Side-chain substitutions at the interface of a nanobody with a bacterial response regulator

The starting design was a 112-residue nanobody (VHH), modelled with all three complementarity-determining regions (CDRs) against a bacterial response regulator. It lay across two helices of the target and the strand between them. Every structure and every change in binding described here came from prediction, not experiment.

Target sequence, possibly one domain of the protein: MAVKRKKIVLIVDNNRDIRSYLRHLLQSSFDEYDLELFTEASSDTALKTIKEKNGAIDLVFTNIERPGIDGYTFIHAVKQKYPHISIIICSGSARRGDLEEMSQDNLIVGYIRKPIKDQVFISQVRSIFDAQNLVRIGFEKRDG

Starting nanobody sequence: EVQLVESGGGLVQAGGSLRLSCVASGITISLFFYAWYRQPPGNERDWVATILNEIATYADSVKGRFTVSRDNAKNTLYLQMNSLEPEDTATYYCWDMSDDIWGQGTLVTVSS

Predicted starting complex, target first:
């Protein structure tokens, strides 16, 4: 009997419908994993969640355009302290050139353009999880 | 504005090799997620391989035979296909998973 791999995912988007949609999509699409899911509406609450987990987050989804601390500032704050966390931007308006620069700076691993299509989201998440599983020896053991 | 164009398909004998190319314009193909899919005649598209940065993953049916690589200078994604079998016959597509853009495909026919 194989033990399911654990993955911890944080969804940050000020839109309640997007948070609910992505939570359900993750739950229905990745039952081969032991998923622990968090959703937050703001950068401030998302940063608190990451700190409470001591950076033990495998994947963060975040929009960019939101009130308060914007998504770009949020991403920089996260990666400055927790460079191991994989981040995907989910945005309707981010410029491709800006996204490419962030990837070259190792701030994000992917982006998904809104409106979010199920297959695009599922395929990117699966690819990230697969890549993480191949490189797991290189990661510090997470504090739990 | 973003375009993906596959090439390199053709007729090949079983046991042979082919290298497919996917040339990108309007994006930097060395970044983010790209995948190869194939569509056998009369069937749905099947996943073949995905590449993120330097890490590639493969469908079980092609592991050890197919290799994905990139050439940043030519903004091109490659699929090297070795030890080809008739069941590899399909139209092969590259996919920009971020913008959900597919190429038009290139036909590979493997004869026995």
């Amino acid at each position: 009997m194989a033990v399911k791999r654990k993955k911890i995912v944080l969804i940050v988007d000020n839109n309640r419908d997007i948070r609910s949609y992505l939570r359900h999509l993750l739950q229905s699409s990745f039952d081969e994993y032991d998923l622990e899911l968090f959703t937050e509406a703001s950068s401030d609450t998302a940063l608190k969640t990451i700190k409470e987990k001591n950076g033990a987050i495998d994947l963060v989804f975040t929009n960019i355009e939101r009130p308060g601390i914007d998504g770009y500032t949020f991403i920089h704050a996260v990666k400055q302290k927790y460079p191991h966390i994989s981040i995907i931007i989910c945005s309707g308006s981010a410029r491709r050139g800006d996204l490419e620069e962030m990837s070259q700076d190792n701030l994000i691993v992917g982006y998904i353009r809104k409106p979010i299509k199920d297959q695009v989201f599922i395929s990117q998440v699966r690819s990230i999880f697969d890549a993480q599983n191949l490189v797991r020896i290189g990661f510090e053991k997470r504090d739990g | 504005e973003v375009q993906l164009v596959e090439s390199g398909g053709g007729l090949v004998q079983a046991g042979g090799s082919l290298r497919l190319s996917c040339v990108a314009s309007g994006i930097t193909i060395s970044l983010f997620f790209y995948a190869w899919y194939r569509q056998p005649p009369g069937n749905e598209r099947d996943w073949v391989a995905t590449i993120l940065n330097e890490i590639a993953t493969y469908a079980d049916s092609v592991k050890g035979r197919f290799t994905v690589s990139r050439d940043n200078a030519k903004n091109t994604l490659y699929l090297q296909m070795n030890s080809l079998e008739p069941e590899d016959t399909a139209t092969y597509y590259c996919w920009d998973m971020s913008d959900d853009i597919w190429g038009q495909g290139t036909l590979v026919t493997v004869s026995s």

Residues are numbered sequentially along each chain, without an antibody numbering scheme. CDR1 covered the target helix running from R96 to Q104, with binder F32 reaching the strand at G110 and Y111 and binder F33 extending to the second helix. CDR2 touched that helix at target D130 and A131. CDR3 rested on its other end through W95 and M97 and also supplied salt bridges, from binder D99 to target R96 and R113 and from binder D100 to target K117. Each mutant was made from, and compared with, the best design so far, termed the template.

1. The double mutant F32Y/F33K, in CDR1, underperformed the starting design in silico. Binder F32 had nestled among target L99, E100, S103 and I108 to Y111, while F33 had lain against G110, Q124, S127 and I128. The mutant could not be placed reliably, so its contacts were unknown. Burying a hydroxyl and a charge may have been costly, but the two effects could not be separated.

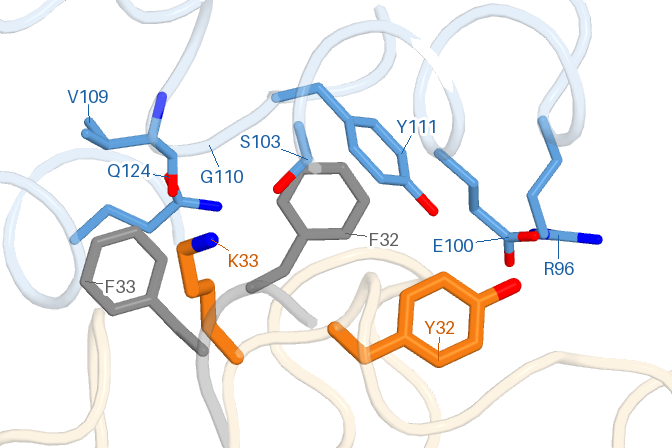
F32Y and F33K overlaid on the earlier design's pose, with old side chains in gray, new ones in orange and target residues, including E100, S103, Y111 and Q124, in blue. These views use one predicted model apiece and draw its polar contacts as dashes; some don't hold up in repeat predictions, and the text doesn't count them.

2. The CDR1 substitution L31F was expected to enhance affinity, and the mutant became the template. Phenylalanine met the same target residues as leucine had: E100, S103 and Q104. Its broader ring plausibly covered this helical surface more fully, since even polar side chains offer methylene groups for packing.

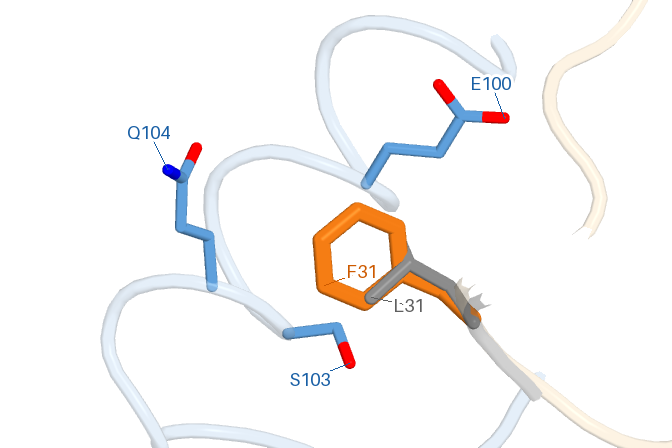
L31F beside target E100, S103 and Q104.

3. Introduced together in CDR3, D96F and D100L ranked far worse than the template. Binder D96 had formed a salt bridge with target R96, and binder D100 another with target K117 while also touching V120. No dependable binding mode emerged for the mutant. Neither hydrophobic replacement could pair with a positive charge, a likely reason for the loss, although the share of each was unresolved.

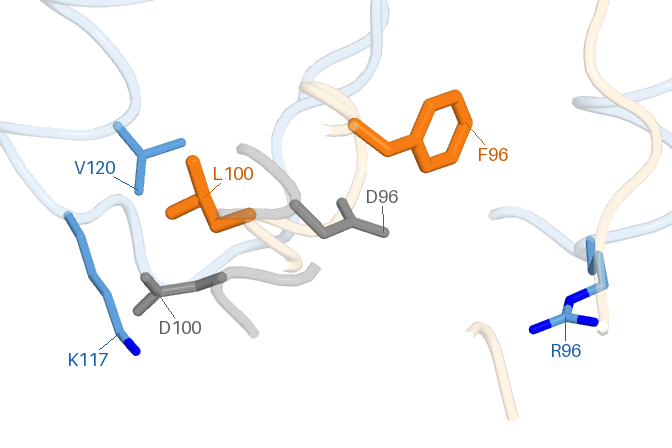
D96F and D100L with target R96, K117 and V120.

4. With T57I in CDR2, the mutant outperformed the template in silico by a wide margin and replaced it. Threonine had touched only target D130, whereas isoleucine spanned S127, D130 and A131. Exchanging a hydroxyl for a larger hydrocarbon group appeared to improve the fit along this turn of helix, outweighing the loss of contacts between binder F32 and target V109 and between binder I55 and target A131.

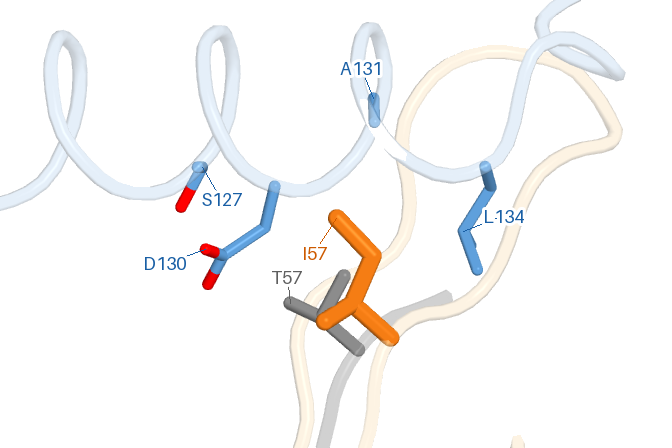
T57I beside target S127, D130, A131 and L134.

5. Combining the reversion F31L with L52M in CDR2 was expected to hurt binding. Leucine at binder position 31 kept target Q104 but lost E100 and S103. Methionine at 52 settled against target I128, whereas the original leucine had only grazed V109. The result agreed with the earlier preference for F31, though it left the methionine's own effect uncertain.

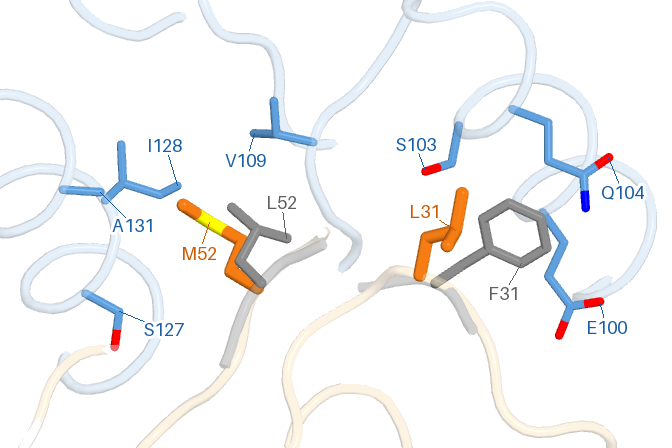
F31L and L52M among target residues including E100, S103, Q104, V109 and I128.

6. The CDR3 mutant D99W ranked worse. Aspartate had formed salt bridges with target R96 and R113, and had both hydrogen-bonded to and rested against Y111. Tryptophan merely leaned on R96. An aromatic ring can pack favorably against arginine, but here it seemed a poor exchange for a carboxylate serving several partners.

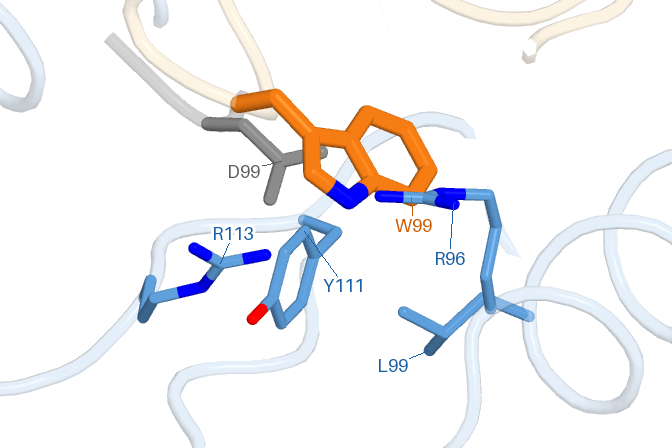
D99W with target R96, L99, Y111 and R113.

7. I57D was expected to reduce affinity sharply. The binder's isoleucine had covered target S127, D130 and A131, and with aspartate the complex could not be modelled with confidence. Loss of nonpolar packing, compounded by a negative charge near target D130, offered a reasonable explanation.

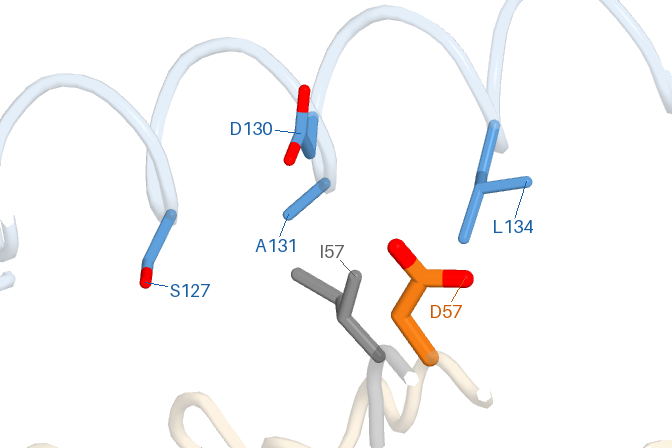
I57D with target S127, D130, A131 and L134.

8. A mutant carrying F33Q in CDR1 and N53R in CDR2 outperformed the template in silico, and both substitutions were carried forward. Glutamine gave up the wider packing of phenylalanine but stayed against target Q124 and hydrogen-bonded to it. Binder N53 had lacked a stable partner, whereas arginine hydrogen-bonded to target N106 and to the backbone of S103 and I108. Binder L52 and I55 also gained contacts with target I128 and A131, respectively. Either set of new hydrogen bonds could have contributed, and this mutant alone did not distinguish them.

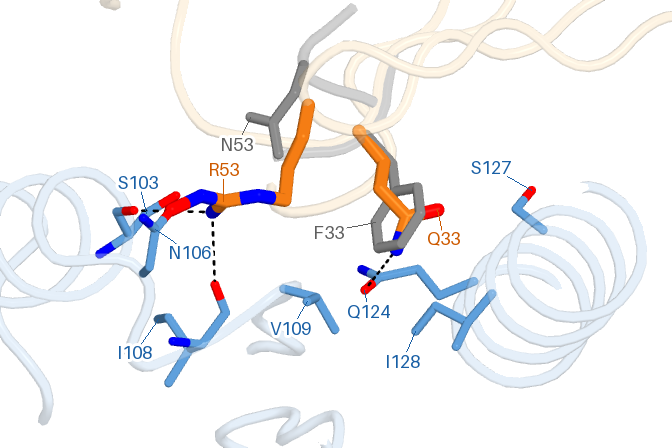
F33Q and N53R among target residues including S103, N106, I108, Q124 and S127.

9. L52I ranked about level with the template and was not retained. Both isomers lay against target I128, suggesting that the position of the branch mattered little. Hydrogen bonds appeared from binder Y34 to target R96 and from binder R53 to target S103, but brought no evident advantage.

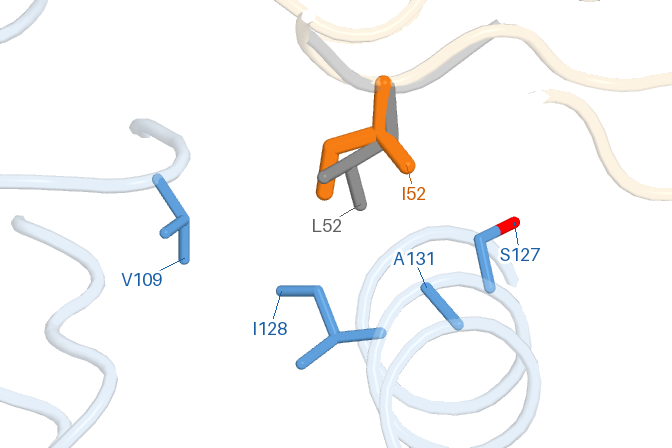
L52I near target V109, S127, I128 and A131.

10. In CDR1, T28S was expected to help binding, and it entered the template. Threonine had by now only brushed target E100, while serine engaged target R96 through a backbone hydrogen bond. Binder Y34 also bonded to R96 and binder T50 met target S127, although binder S98 lost its bond to the backbone of target Y111. Because the serine's new bond involved its main chain, removing the methyl group may have acted indirectly, by letting the loop settle differently.

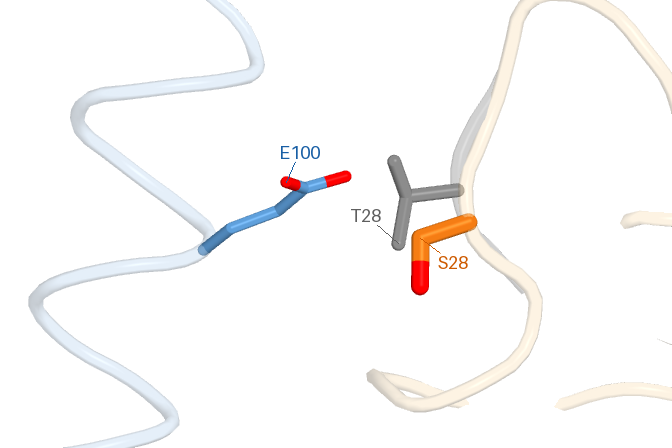
T28S near target E100.

11. Pairing L52I with M97I in CDR3 left predicted affinity essentially unchanged, and the template stood. Binder position 52 again kept target I128. Binder M97 had contacted target S123 and Q124, with a backbone hydrogen bond to the latter, whereas isoleucine touched V120 instead. Among other shifts, binder S98 gained bonds to target Y111 and Q124, while binder Q33 lost one to target S127. These gains and losses may have roughly cancelled.

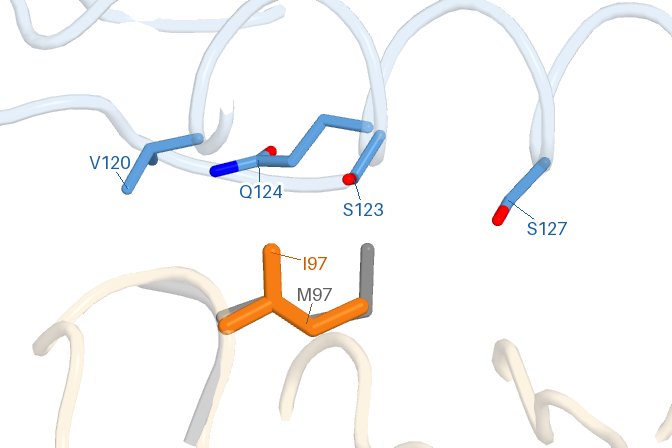
M97I beside target V120, S123, Q124 and S127.

12. The CDR2 mutant T50P underperformed severely in silico. Threonine had rested on target S127, which proline scarcely reached. Although binder I57 gained target L134, hydrogen bonds were lost from binder S28 and Y34 to target R96 and from binder Q33 to target S127. Proline restricts the backbone and lacks an amide hydrogen, so these scattered losses may have reflected distortion of the strand supporting CDR2.

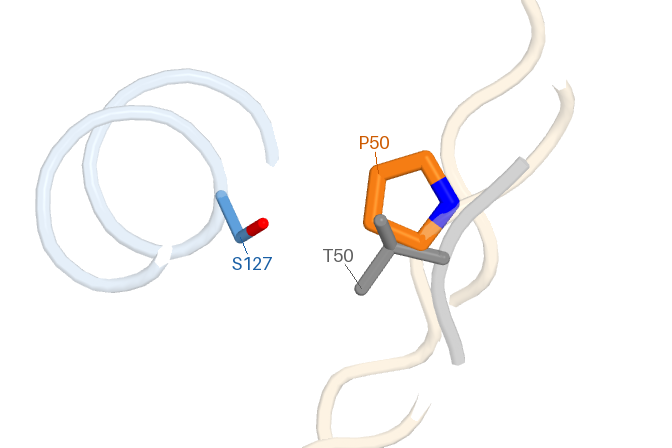
T50P beside target S127.

13. The reversion S28T, made together with D96E, ranked worse. Binder residue 28 exchanged its backbone bond to target R96 for a glancing contact with E100, and glutamate failed to keep the salt bridge from binder D96 to that same arginine. The binder Y34 and T50 contacts gained with serine also disappeared, while the S98 bond to target Y111 returned. Charge alone seemed insufficient to preserve the salt bridge, but the reversion could itself have explained the poorer rank.

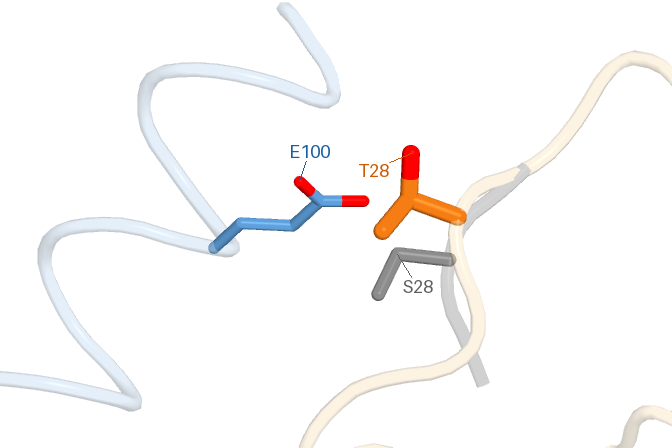
S28T near target E100.

14. Tested alone on the template that now contained S28, L52I was expected neither to help nor to hurt and was set aside. Isoleucine touched target S127 as well as I128, and binder F31 regained target S103, but binder Q33 lost its hydrogen bond to S127. The position again appeared to accept either branched aliphatic residue.

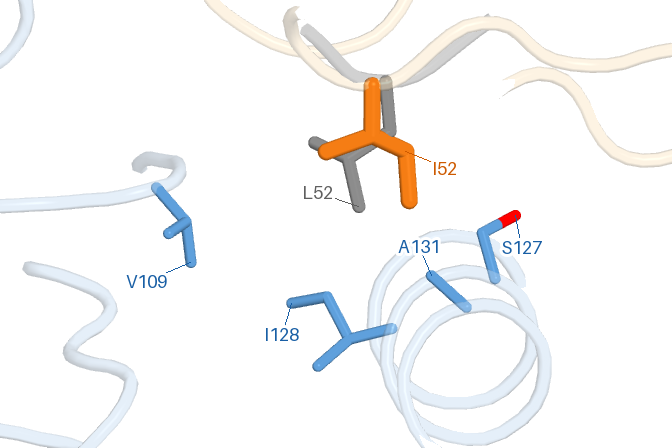
L52I with target V109, S127, I128 and A131.

15. The substitution D99R ranked far worse. Arginine preserved the packing and hydrogen bond with target Y111 and made a backbone bond to R113, but both salt bridges vanished and a positive charge now lay close to target R96. That residue also lost its contacts with binder I27, S28 and Y34, gaining a bond to the G26 backbone. Together with D99W, this suggested that the position needed negative charge, and that reversing it cost more than removing it.

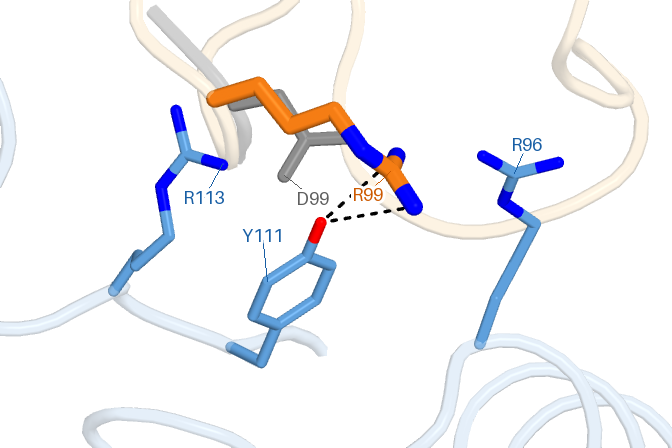
D99R with target R96, Y111 and R113.

16. Restoring threonine through I57T was expected to reduce affinity. It kept target D130 and reached L134 but gave up S127 and A131, and binder T50 also lost S127. Added packing by binder F31 and Q33 apparently did not compensate. As with the other variants at position 57, nonpolar coverage of this helical turn seemed to be what counted.

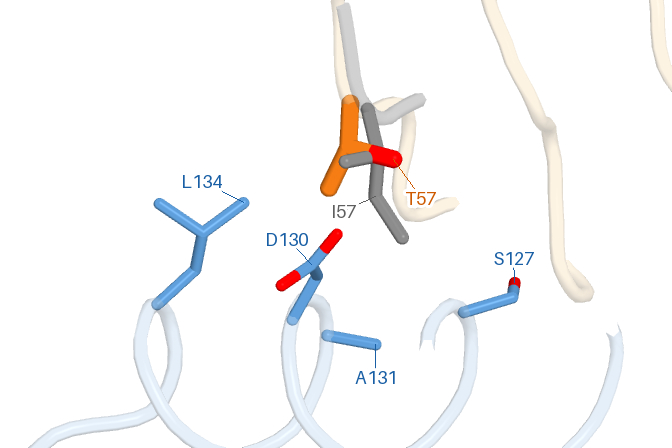
I57T beside target S127, D130, A131 and L134.

17. The R53S mutant performed much like the template in silico, so arginine was kept. Serine lost the hydrogen bond to target N106 and found no lasting partner, while binder Q33 gained a bond to the backbone of target Q124. The arginine therefore looked dispensable. This pointed to F33Q as the likelier source of the gain in mutant 8, although the background had since changed.

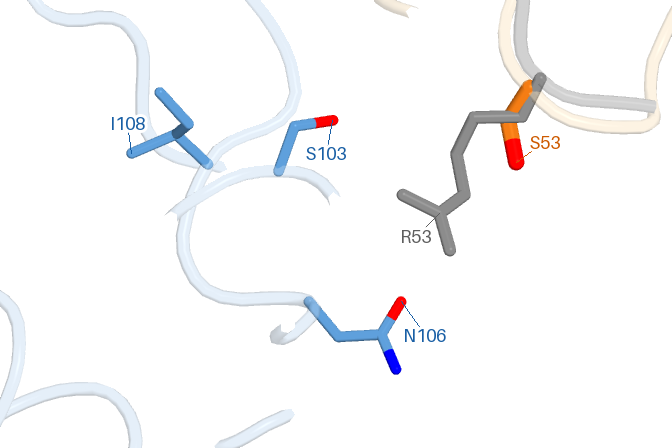
R53S near target S103, N106 and I108.

The best design overall was mutant 10, which carried T28S, L31F, F33Q, N53R and T57I. It ranked far better than the starting nanobody, and its interface was predicted with confidence.

Final nanobody sequence: EVQLVESGGGLVQAGGSLRLSCVASGISISFFQYAWYRQPPGNERDWVATILREIAIYADSVKGRFTVSRDNAKNTLYLQMNSLEPEDTATYYCWDMSDDIWGQGTLVTVSS

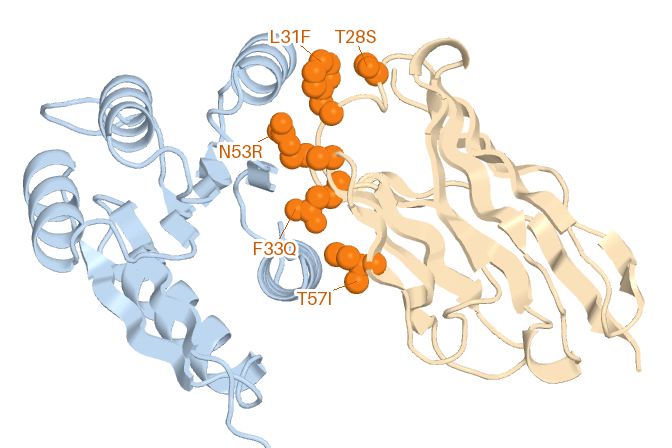
The final complex, with the target in pale blue, the binder in pale orange and side chains that differ from the start as orange spheres.

Taken together, the predictions favored a binder that met the target's basic patch with acidic CDR3 residues. The clearest case was binder D99, paired with target R96 and R113. Binder D96 and D100, facing target R96 and K117, also appeared worth keeping, though they were changed only in double mutants. On the helices, the predictions favored substantial nonpolar side chains: isoleucine at binder position 57 against target S127, D130 and A131, and phenylalanine at 31 against target E100 and Q104. They also preferred serine to threonine at binder position 28, and probably glutamine at 33, where it could hydrogen-bond to target Q124 and S127. Binder F32 and W95 provided broad aromatic packing, although the former was never varied alone and the latter was never varied.

There was more latitude at binder positions 52 and 97, which tolerated isoleucine, and at 53, which tolerated serine, so a modelled contact did not always mark an essential residue. The predictions disfavored a positive or bulky aromatic residue at binder position 99, an acidic or small polar residue at 57, proline at 50, joint hydrophobic replacement of D96 and D100, and tyrosine at 32 combined with lysine at 33.